Researcher: The target is an OmpA family protein from Brevundimonas.

Target sequence: MGKGLKFRSLAFASLMLFCLDSPVKAQQAEGGGSRAVVSRVQFIGPMIALDEVFREGVKRTARRVTGVEGCRAPCTPLRPGMRVTVVGHSHFRDTKEMDRAMRSQIRANLVRELLVEGGIPADRVWTIACGDAVAWAVNDERVEIVVEPENAQPTCG

Starting minibinder: MKKSSKDYVIIDKSGNEVTLEDLKEYLKKMEEEGYSKESIDLMKEFIDQVEKKKKPNIVLPFNL

The predicted pose of the binder on its target:
Amino acid sequence: MGKGLKFRSLAFASLMLFCLDSPVKAQQAEGGGSRAVVSRVQFIGPMIALDEVFREGVKRTARRVTGVEGCRAPCTPLRPGMRVTVVGHSHFRDTKEMDRAMRSQIRANLVRELLVEGGIPADRVWTIACGDAVAWAVNDERVEIVVEPENAQPTCG
Amino acid sequence: MKKSSKDYVIIDKSGNEVTLEDLKEYLKKMEEEGYSKESIDLMKEFIDQVEKKKKPNIVLPFNL
């Protein structure tokens, strides 16, 4: 029987037909379509890896922003003229500023790769490593997935 | 010197281009200067990510 979970996509073949018939169209115009954080990915302490559940969550975010999978409001689809910016953070103490910067970049790169695997064109995904530049009191070991105009200046906060 | 359409896009905090060779040279200095295993492992992981990517879009928050 193999790994049936990997073939759940075959069950979605029927879902593909439903997507062609009745996509979730009403969500596209809401909110004016400017910059939005569509997901936050939490890392544990100094880790630069994600377990499989979180990795699949990132791929699902990619499917939602490309319209392959429905999304709940507020929705920010990746319309023409928009890009995805992956914003890495790390405030893990007892490490050098360069280590925090590097960790934030490595995290952003991982999330970018997962988004590309999930269907976002590679040339529409940017990364920015913020290290500890944005002081946040709790759980600053995160990556933010942002949809924004492609001509916007990337920002850490 | 001449690159195809697949230039590395690694820019430091000052806006200067950083090459893969610059990163590898920096890693060598870290090893010679006795940086912690964690610092060295992070740089190795970053270099590995850069080597495997085509056209990474990276803006570093520091200068080498």

Modeller: All structures here are computed, and each mutation's effect is inferred from those predictions rather than measured.

Researcher: The first trial puts alanine in place of Ser39, which hydrogen-bonds from the binder's second helix to the target's Asp99. What happens?

Modeller: Predicted binding is far weaker, and no reliable pose emerges. Alanine lacks the hydroxyl, so that hydrogen bond may be an important anchor.

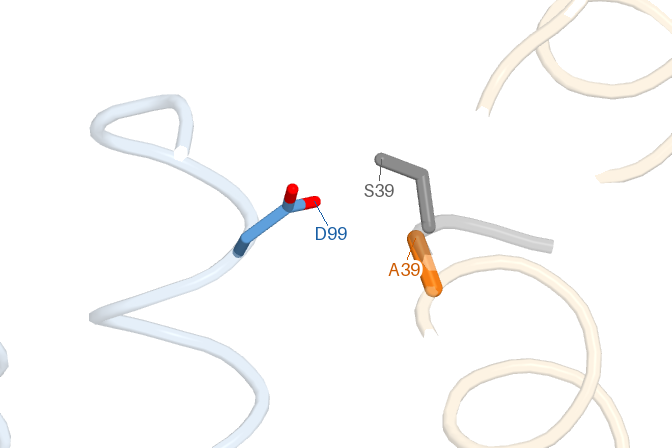
Alanine in place of Ser39, overlaid on the earlier pose near Asp99, with the old side chain gray, the new one orange and target residues blue. These views use one predicted model apiece and draw its polar contacts as dashes; the description keeps to bonds found in a majority of the models.

Researcher: And isoleucine in place of Glu45, which rests against the target's Ile48 and Ile106?

Modeller: Predicted affinity hardly moves. Isoleucine touches the same pair, though binder Leu42 loses contact with target Arg103. Glutamate's charge seems dispensable here.

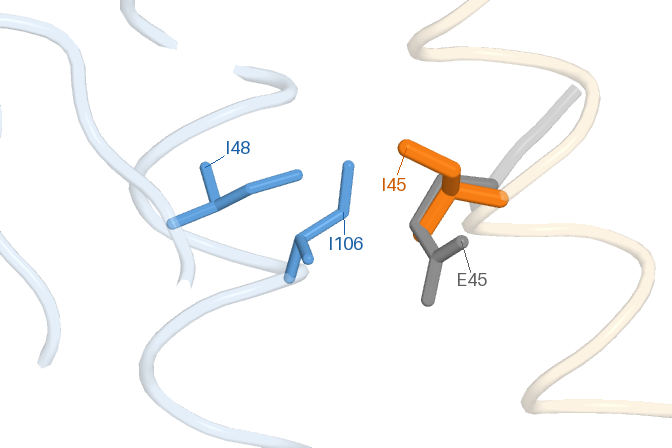
Isoleucine in place of Glu45, with target Ile48 and Ile106.

Researcher: Binder Ser5 sits in a loop without lasting target contact. What about glutamate there?

Modeller: The modelled interaction is essentially unchanged. Glutamate finds no steady partner either.

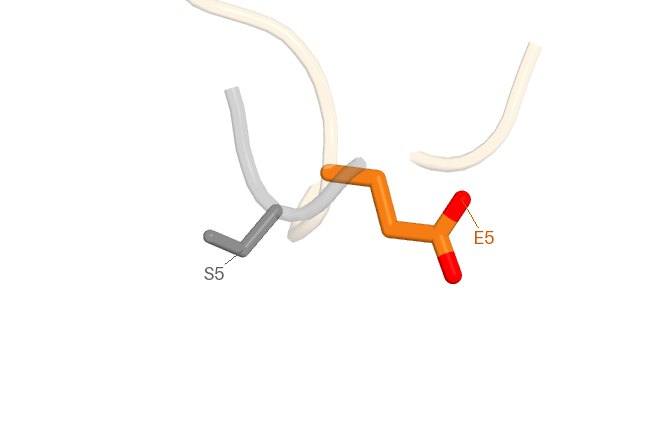
Glutamate in place of Ser5, with the old binder overlaid on the new pose and no target residue near enough to draw.

Researcher: Next is methionine in place of Lys53, a loop residue touching the target's Asn109 and Glu113, close to its Arg112.

Modeller: Predicted affinity rises sharply, and this becomes the parent sequence. Methionine lies against all three residues. It probably relieves repulsion between lysine and arginine while keeping a long side chain for packing. The gain comes despite binder Asn57 losing a hydrogen bond to target Thr127, and binder Ile58 its packing against target Gln105.

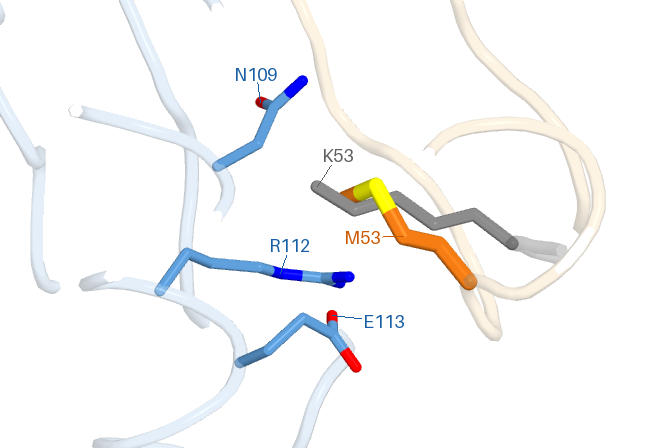
Methionine in place of Lys53, with target Asn109, Arg112 and Glu113.

Researcher: What about lysine in place of Ser39, the partner of the target's Asp99?

Modeller: The modelled interface deteriorates greatly, even though lysine forms a salt bridge with Asp99 and a hydrogen bond to target Thr95. Taken with alanine, this suggests the site needs a side chain that is both small and able to hydrogen-bond.

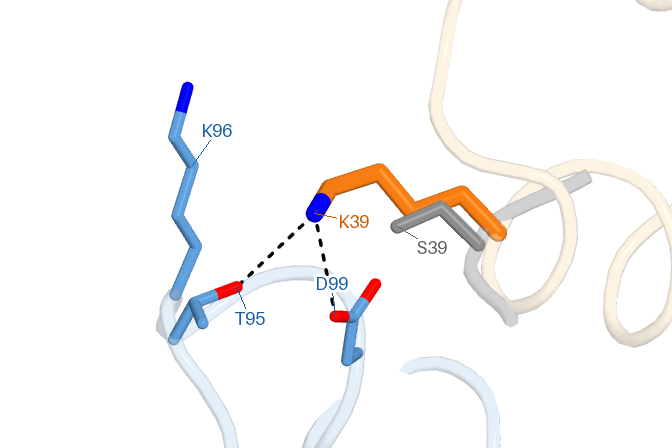
Lysine in place of Ser39, with target Thr95, Lys96 and Asp99.

Researcher: Gln49, in the binder's second helix, touches the target's Ile106 and Asn109, hydrogen-bonding to the former's backbone and to the latter. How does asparagine fare?

Modeller: It is predicted to bind worse. Only the packing against Asn109 survives. Asparagine has the same amide but is one carbon shorter, probably too short to make those bonds.

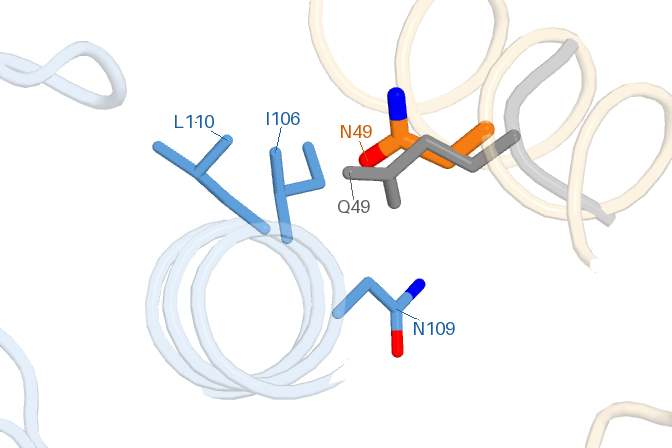
Asparagine in place of Gln49, with target Ile106, Asn109 and Leu110.

Researcher: And valine in place of Leu42, which sits against Asp99, Met102 and Ile106 on the target's helix?

Modeller: Predicted affinity falls steeply. Valine still meets Met102 and Ile106 but misses Asp99. It likely fills the space less well, and its branching near the backbone is less suited to a helix.

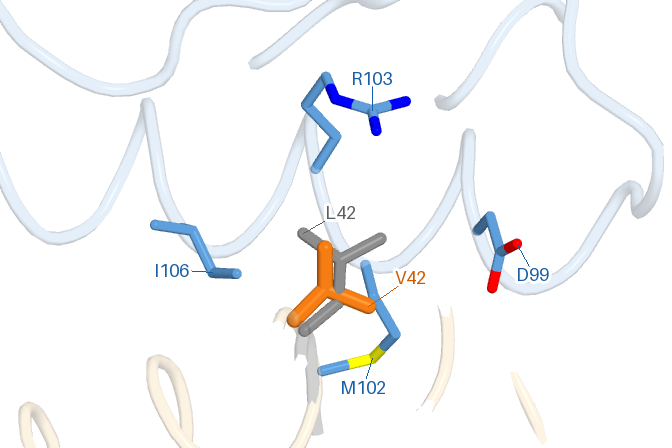
Valine in place of Leu42, with target Asp99, Met102, Arg103 and Ile106.

Researcher: What about tyrosine in place of Phe62, in the binder's final loop, against the target's Met98 and Met102?

Modeller: The modelled interaction gets weaker. Tyrosine touches target Met98 and Ala101 but leaves Met102, as does binder Phe46. The added hydroxyl may disturb this hydrophobic cluster.

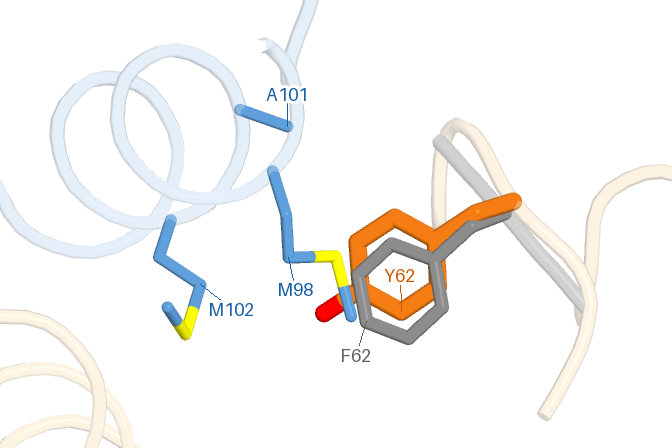
Tyrosine in place of Phe62, with target Met98, Ala101 and Met102.

Researcher: Glu38, in the binder's second helix, forms a salt bridge with the target's Arg103 but lies near its negatively charged Asp99. What does aspartate do?

Modeller: Predicted binding stays about level. The shorter side chain makes no steady contact, so losing the attraction and the repulsion together may roughly cancel.

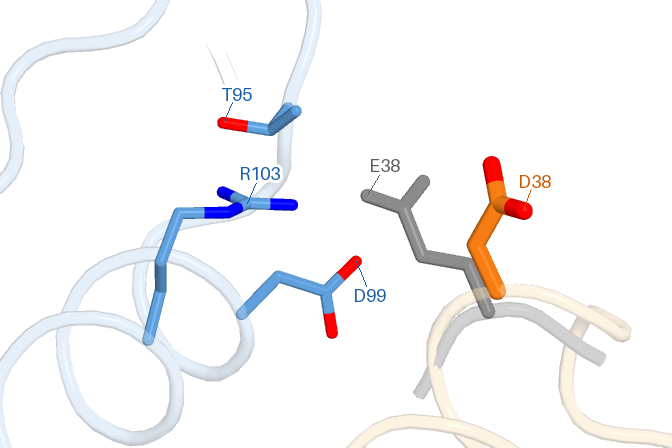
Aspartate in place of Glu38, with target Thr95, Asp99 and Arg103.

Researcher: Now proline in place of Asn57. This binder strand residue touches target Trp126, hydrogen-bonds to target Val125's backbone, and pairs backbones with target Thr127.

Modeller: Predicted affinity is much the same. Proline gives up those contacts and leans on target Arg112, while binder Ile58 regains target Gln105. The new packing may offset the lost bonds.

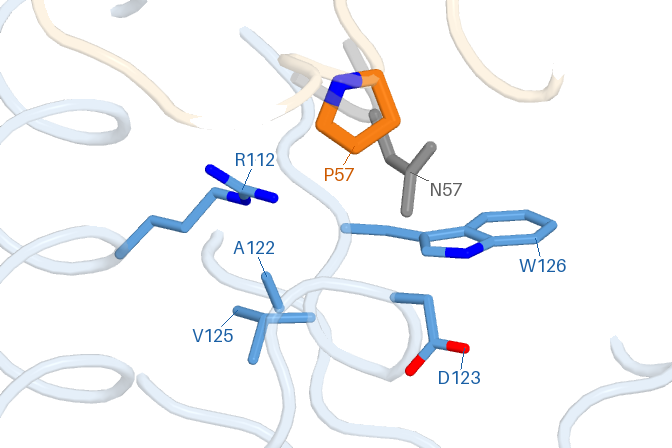
Proline in place of Asn57, with target Arg112, Ala122, Asp123, Val125 and Trp126.

Researcher: And tryptophan in place of Phe46, which faces the target's Met102, Gln105 and Ile106 from the binder's second helix?

Modeller: The modelled interface deteriorates. Tryptophan keeps Gln105 and Ile106, but both it and binder Phe62 lose Met102. As with tyrosine at 62, a larger ring seems to disrupt the fit around that methionine.

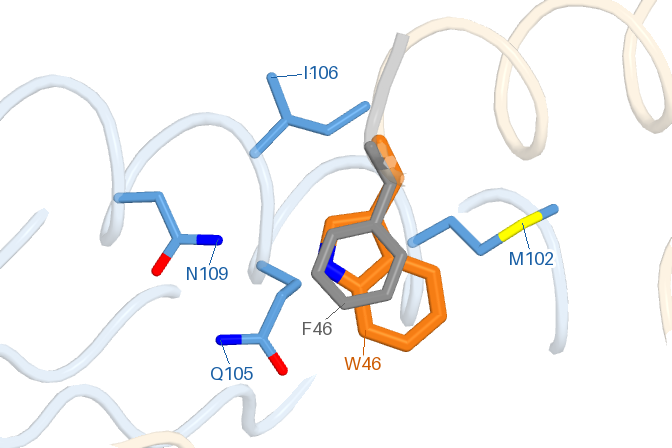
Tryptophan in place of Phe46, with target Met102, Gln105, Ile106 and Asn109.

Researcher: Ile58, on the binder's second strand, only grazes the target's Gln105, Asn109, Trp126 and Thr127. What about glutamate?

Modeller: It is predicted to bind much worse. Glutamate makes no stable contact and the pose shifts, separating binder Tyr26, Phe46 and Met53 from target Met98, Met102 and Arg112, respectively. Isoleucine may support the binder's own shape in a way a charged residue cannot.

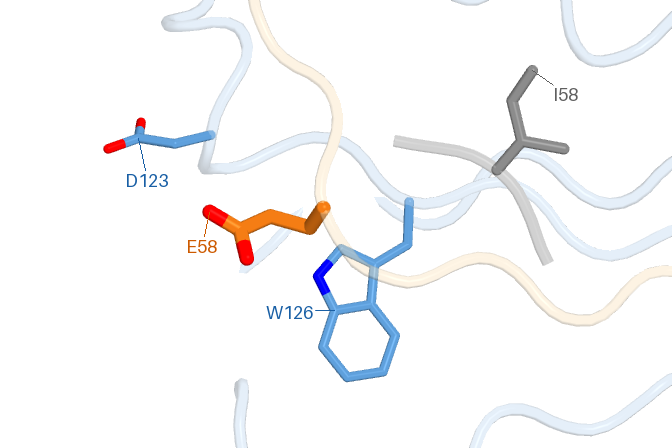
Glutamate in place of Ile58, with the old binder overlaid on the new pose, and target Asp123 and Trp126.

Researcher: What about leucine in place of Glu38, which pairs with the target's Arg103 and sits near its Asp99?

Modeller: The modelled interaction gets stronger, so Leu38 joins Met53 in the parent sequence. Leucine packs against Asp99. Aspartate also gave up the salt bridge but gained nothing, so the benefit probably comes from an uncharged side chain that actually reaches the target.

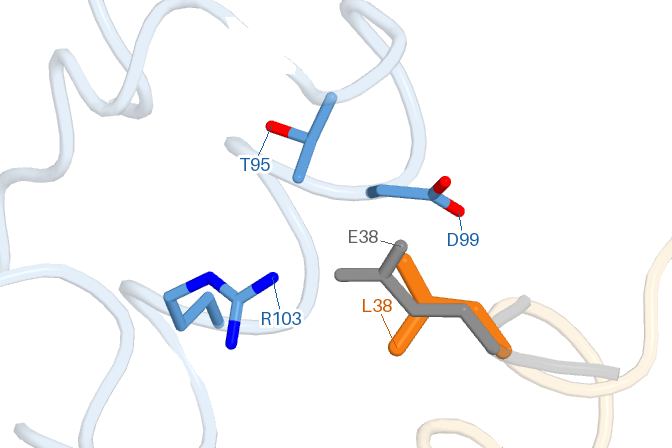
Leucine in place of Glu38, with target Thr95, Asp99 and Arg103.

Researcher: Next is threonine in place of Val9, on the binder's first strand, touching the target's Trp126.

Modeller: Predicted binding is stronger, and Thr9 is carried forward too. Threonine has a similar shape and touches the same tryptophan, so the contacts don't explain the gain.

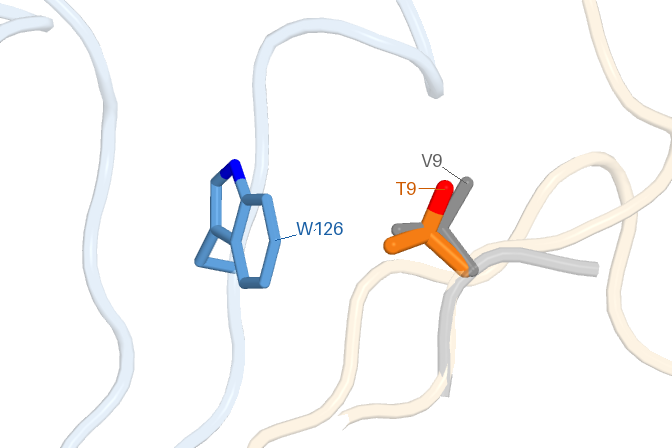
Threonine in place of Val9, with target Trp126.

Researcher: On this parent sequence, Leu42 still meets the target's Asp99, Met102 and Ile106. How does valine do now?

Modeller: Predicted binding is again far weaker, and the Asp99 contact again disappears. Having Leu38 against that residue apparently doesn't replace Leu42's reach.

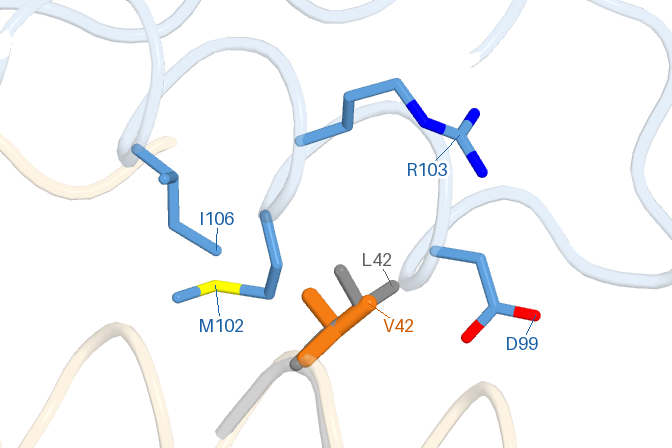
Valine in place of Leu42, with target Asp99, Met102, Arg103 and Ile106.

Researcher: And arginine in place of Glu45, which now touches only the target's Ile106?

Modeller: The modelled interface is about as good as before. Arginine rests on target Ile48 as well as Ile106. With negative, nonpolar and positive residues faring alike, this position looks tolerant.

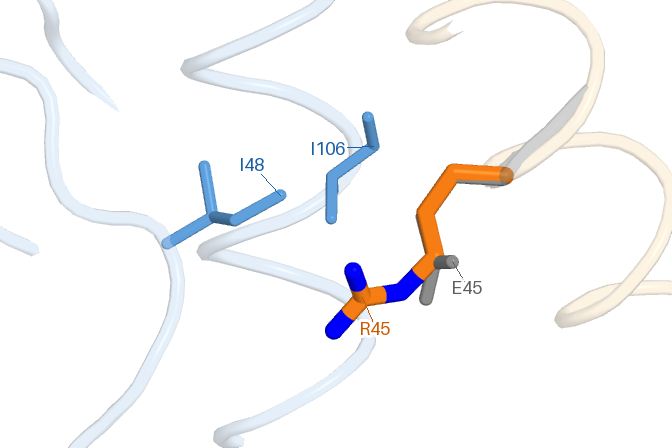
Arginine in place of Glu45, with target Ile48 and Ile106.

Researcher: What about leucine in place of Asn57? Asparagine now hydrogen-bonds to the backbones of target Asp123, Val125 and Thr127, and touches target Trp126.

Modeller: Predicted affinity falls. Leucine keeps only the Trp126 contact. Proline lacked the hydrogen bonds too, but found other packing, so leucine may suffer from losing them without compensation.

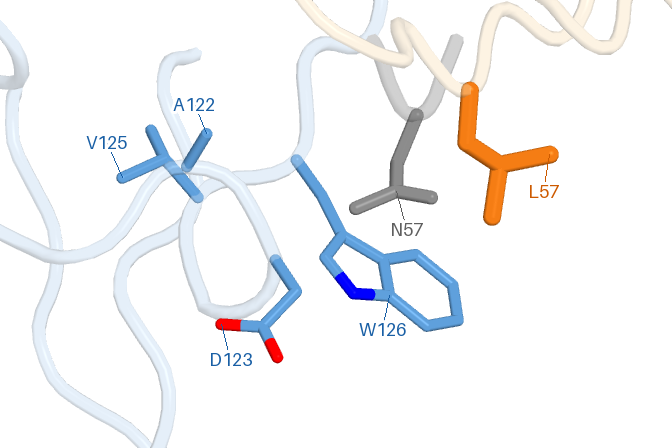
Leucine in place of Asn57, with target Ala122, Asp123, Val125 and Trp126.

Researcher: And asparagine in place of Pro61, a loop residue against the target's Ala101 and Ala129?

Modeller: Predicted binding barely changes. Asparagine keeps only Ala129, but binder Val59 gains a backbone hydrogen bond to that residue and binder Ile58 meets target Gln105, plausibly an even trade.

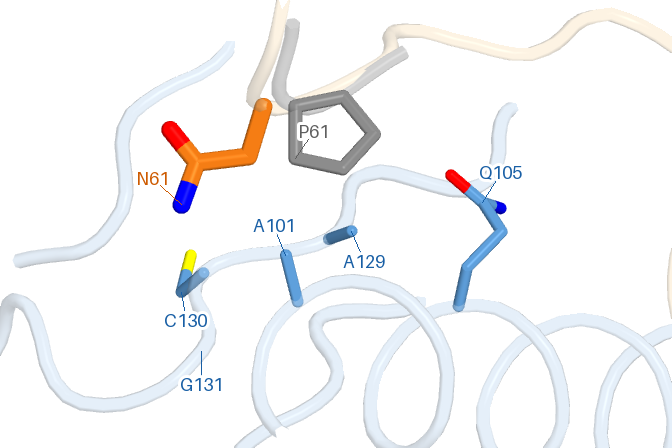
Asparagine in place of Pro61, with target Ala101, Gln105, Ala129, Cys130 and Gly131.

Researcher: What about histidine in place of Asn57, with its contacts to the target's Asp123, Val125, Trp126 and Thr127?

Modeller: The modelled interaction holds steady. Histidine keeps Trp126 and the backbone pairing with Thr127, but loses the other bonds. Binder Thr9, Ile11 and Val59 leave Trp126, while binder Lys54 and Ile58 pick up target Ala122 and Gln105. As with proline, new contacts may balance the losses.

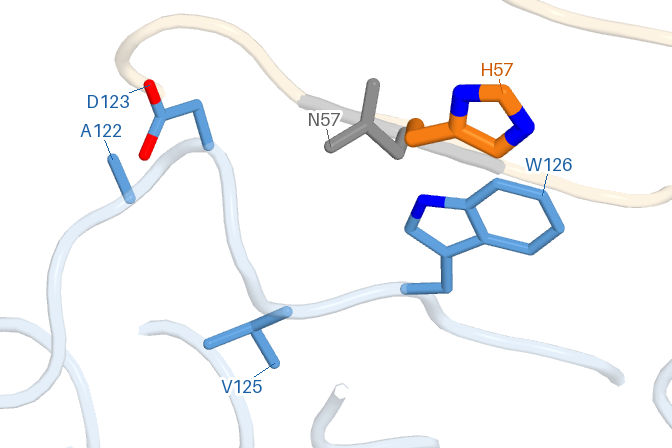
Histidine in place of Asn57, with target Ala122, Asp123, Val125 and Trp126.

Researcher: Which design comes out best overall?

Modeller: The one carrying Thr9, Leu38 and Met53. It is predicted to bind far better than the starting design, with a confidently modelled interface.

Final sequence: MKKSSKDYTIIDKSGNEVTLEDLKEYLKKMEEEGYSKLSIDLMKEFIDQVEKMKKPNIVLPFNL

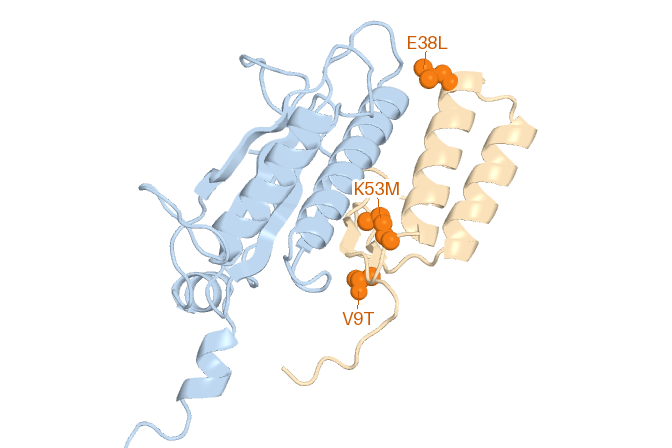
The final complex, with the target pale blue, the binder pale orange and the side chains that differ from the start as orange spheres.

Researcher: What does this target want from a binder?

Modeller: The predictions favor close hydrophobic packing along the target's helix. Binder Tyr26 and Met30 cover target Met98, while binder Leu42, Met43, Phe46 and Phe62 gather around target Met102. Leucine's reach is preferred at 42, and phenylalanine over the larger rings tried at 46 and 62.

They also favor well-placed hydrogen bonds: a small serine at 39 for target Asp99, and a full-length glutamine at 49 for target Ile106 and Asn109. Where the binder had a charge beside a like charge, uncharged packing does better, with methionine at 53 by target Arg112 and leucine at 38 by target Asp99.

Along the target's strand, binder Asn57 and Val59 pair with the backbone, and target Trp126 is contacted by binder Ile11 and Thr9, the latter preferred over valine. Binder positions 5, 45 and 61 tolerate the mutations tried. The predictions argue against alanine or lysine at 39, shorter side chains at 42 or 49, leucine at 57, and a negative charge at 58, however slight that position's direct contact looks.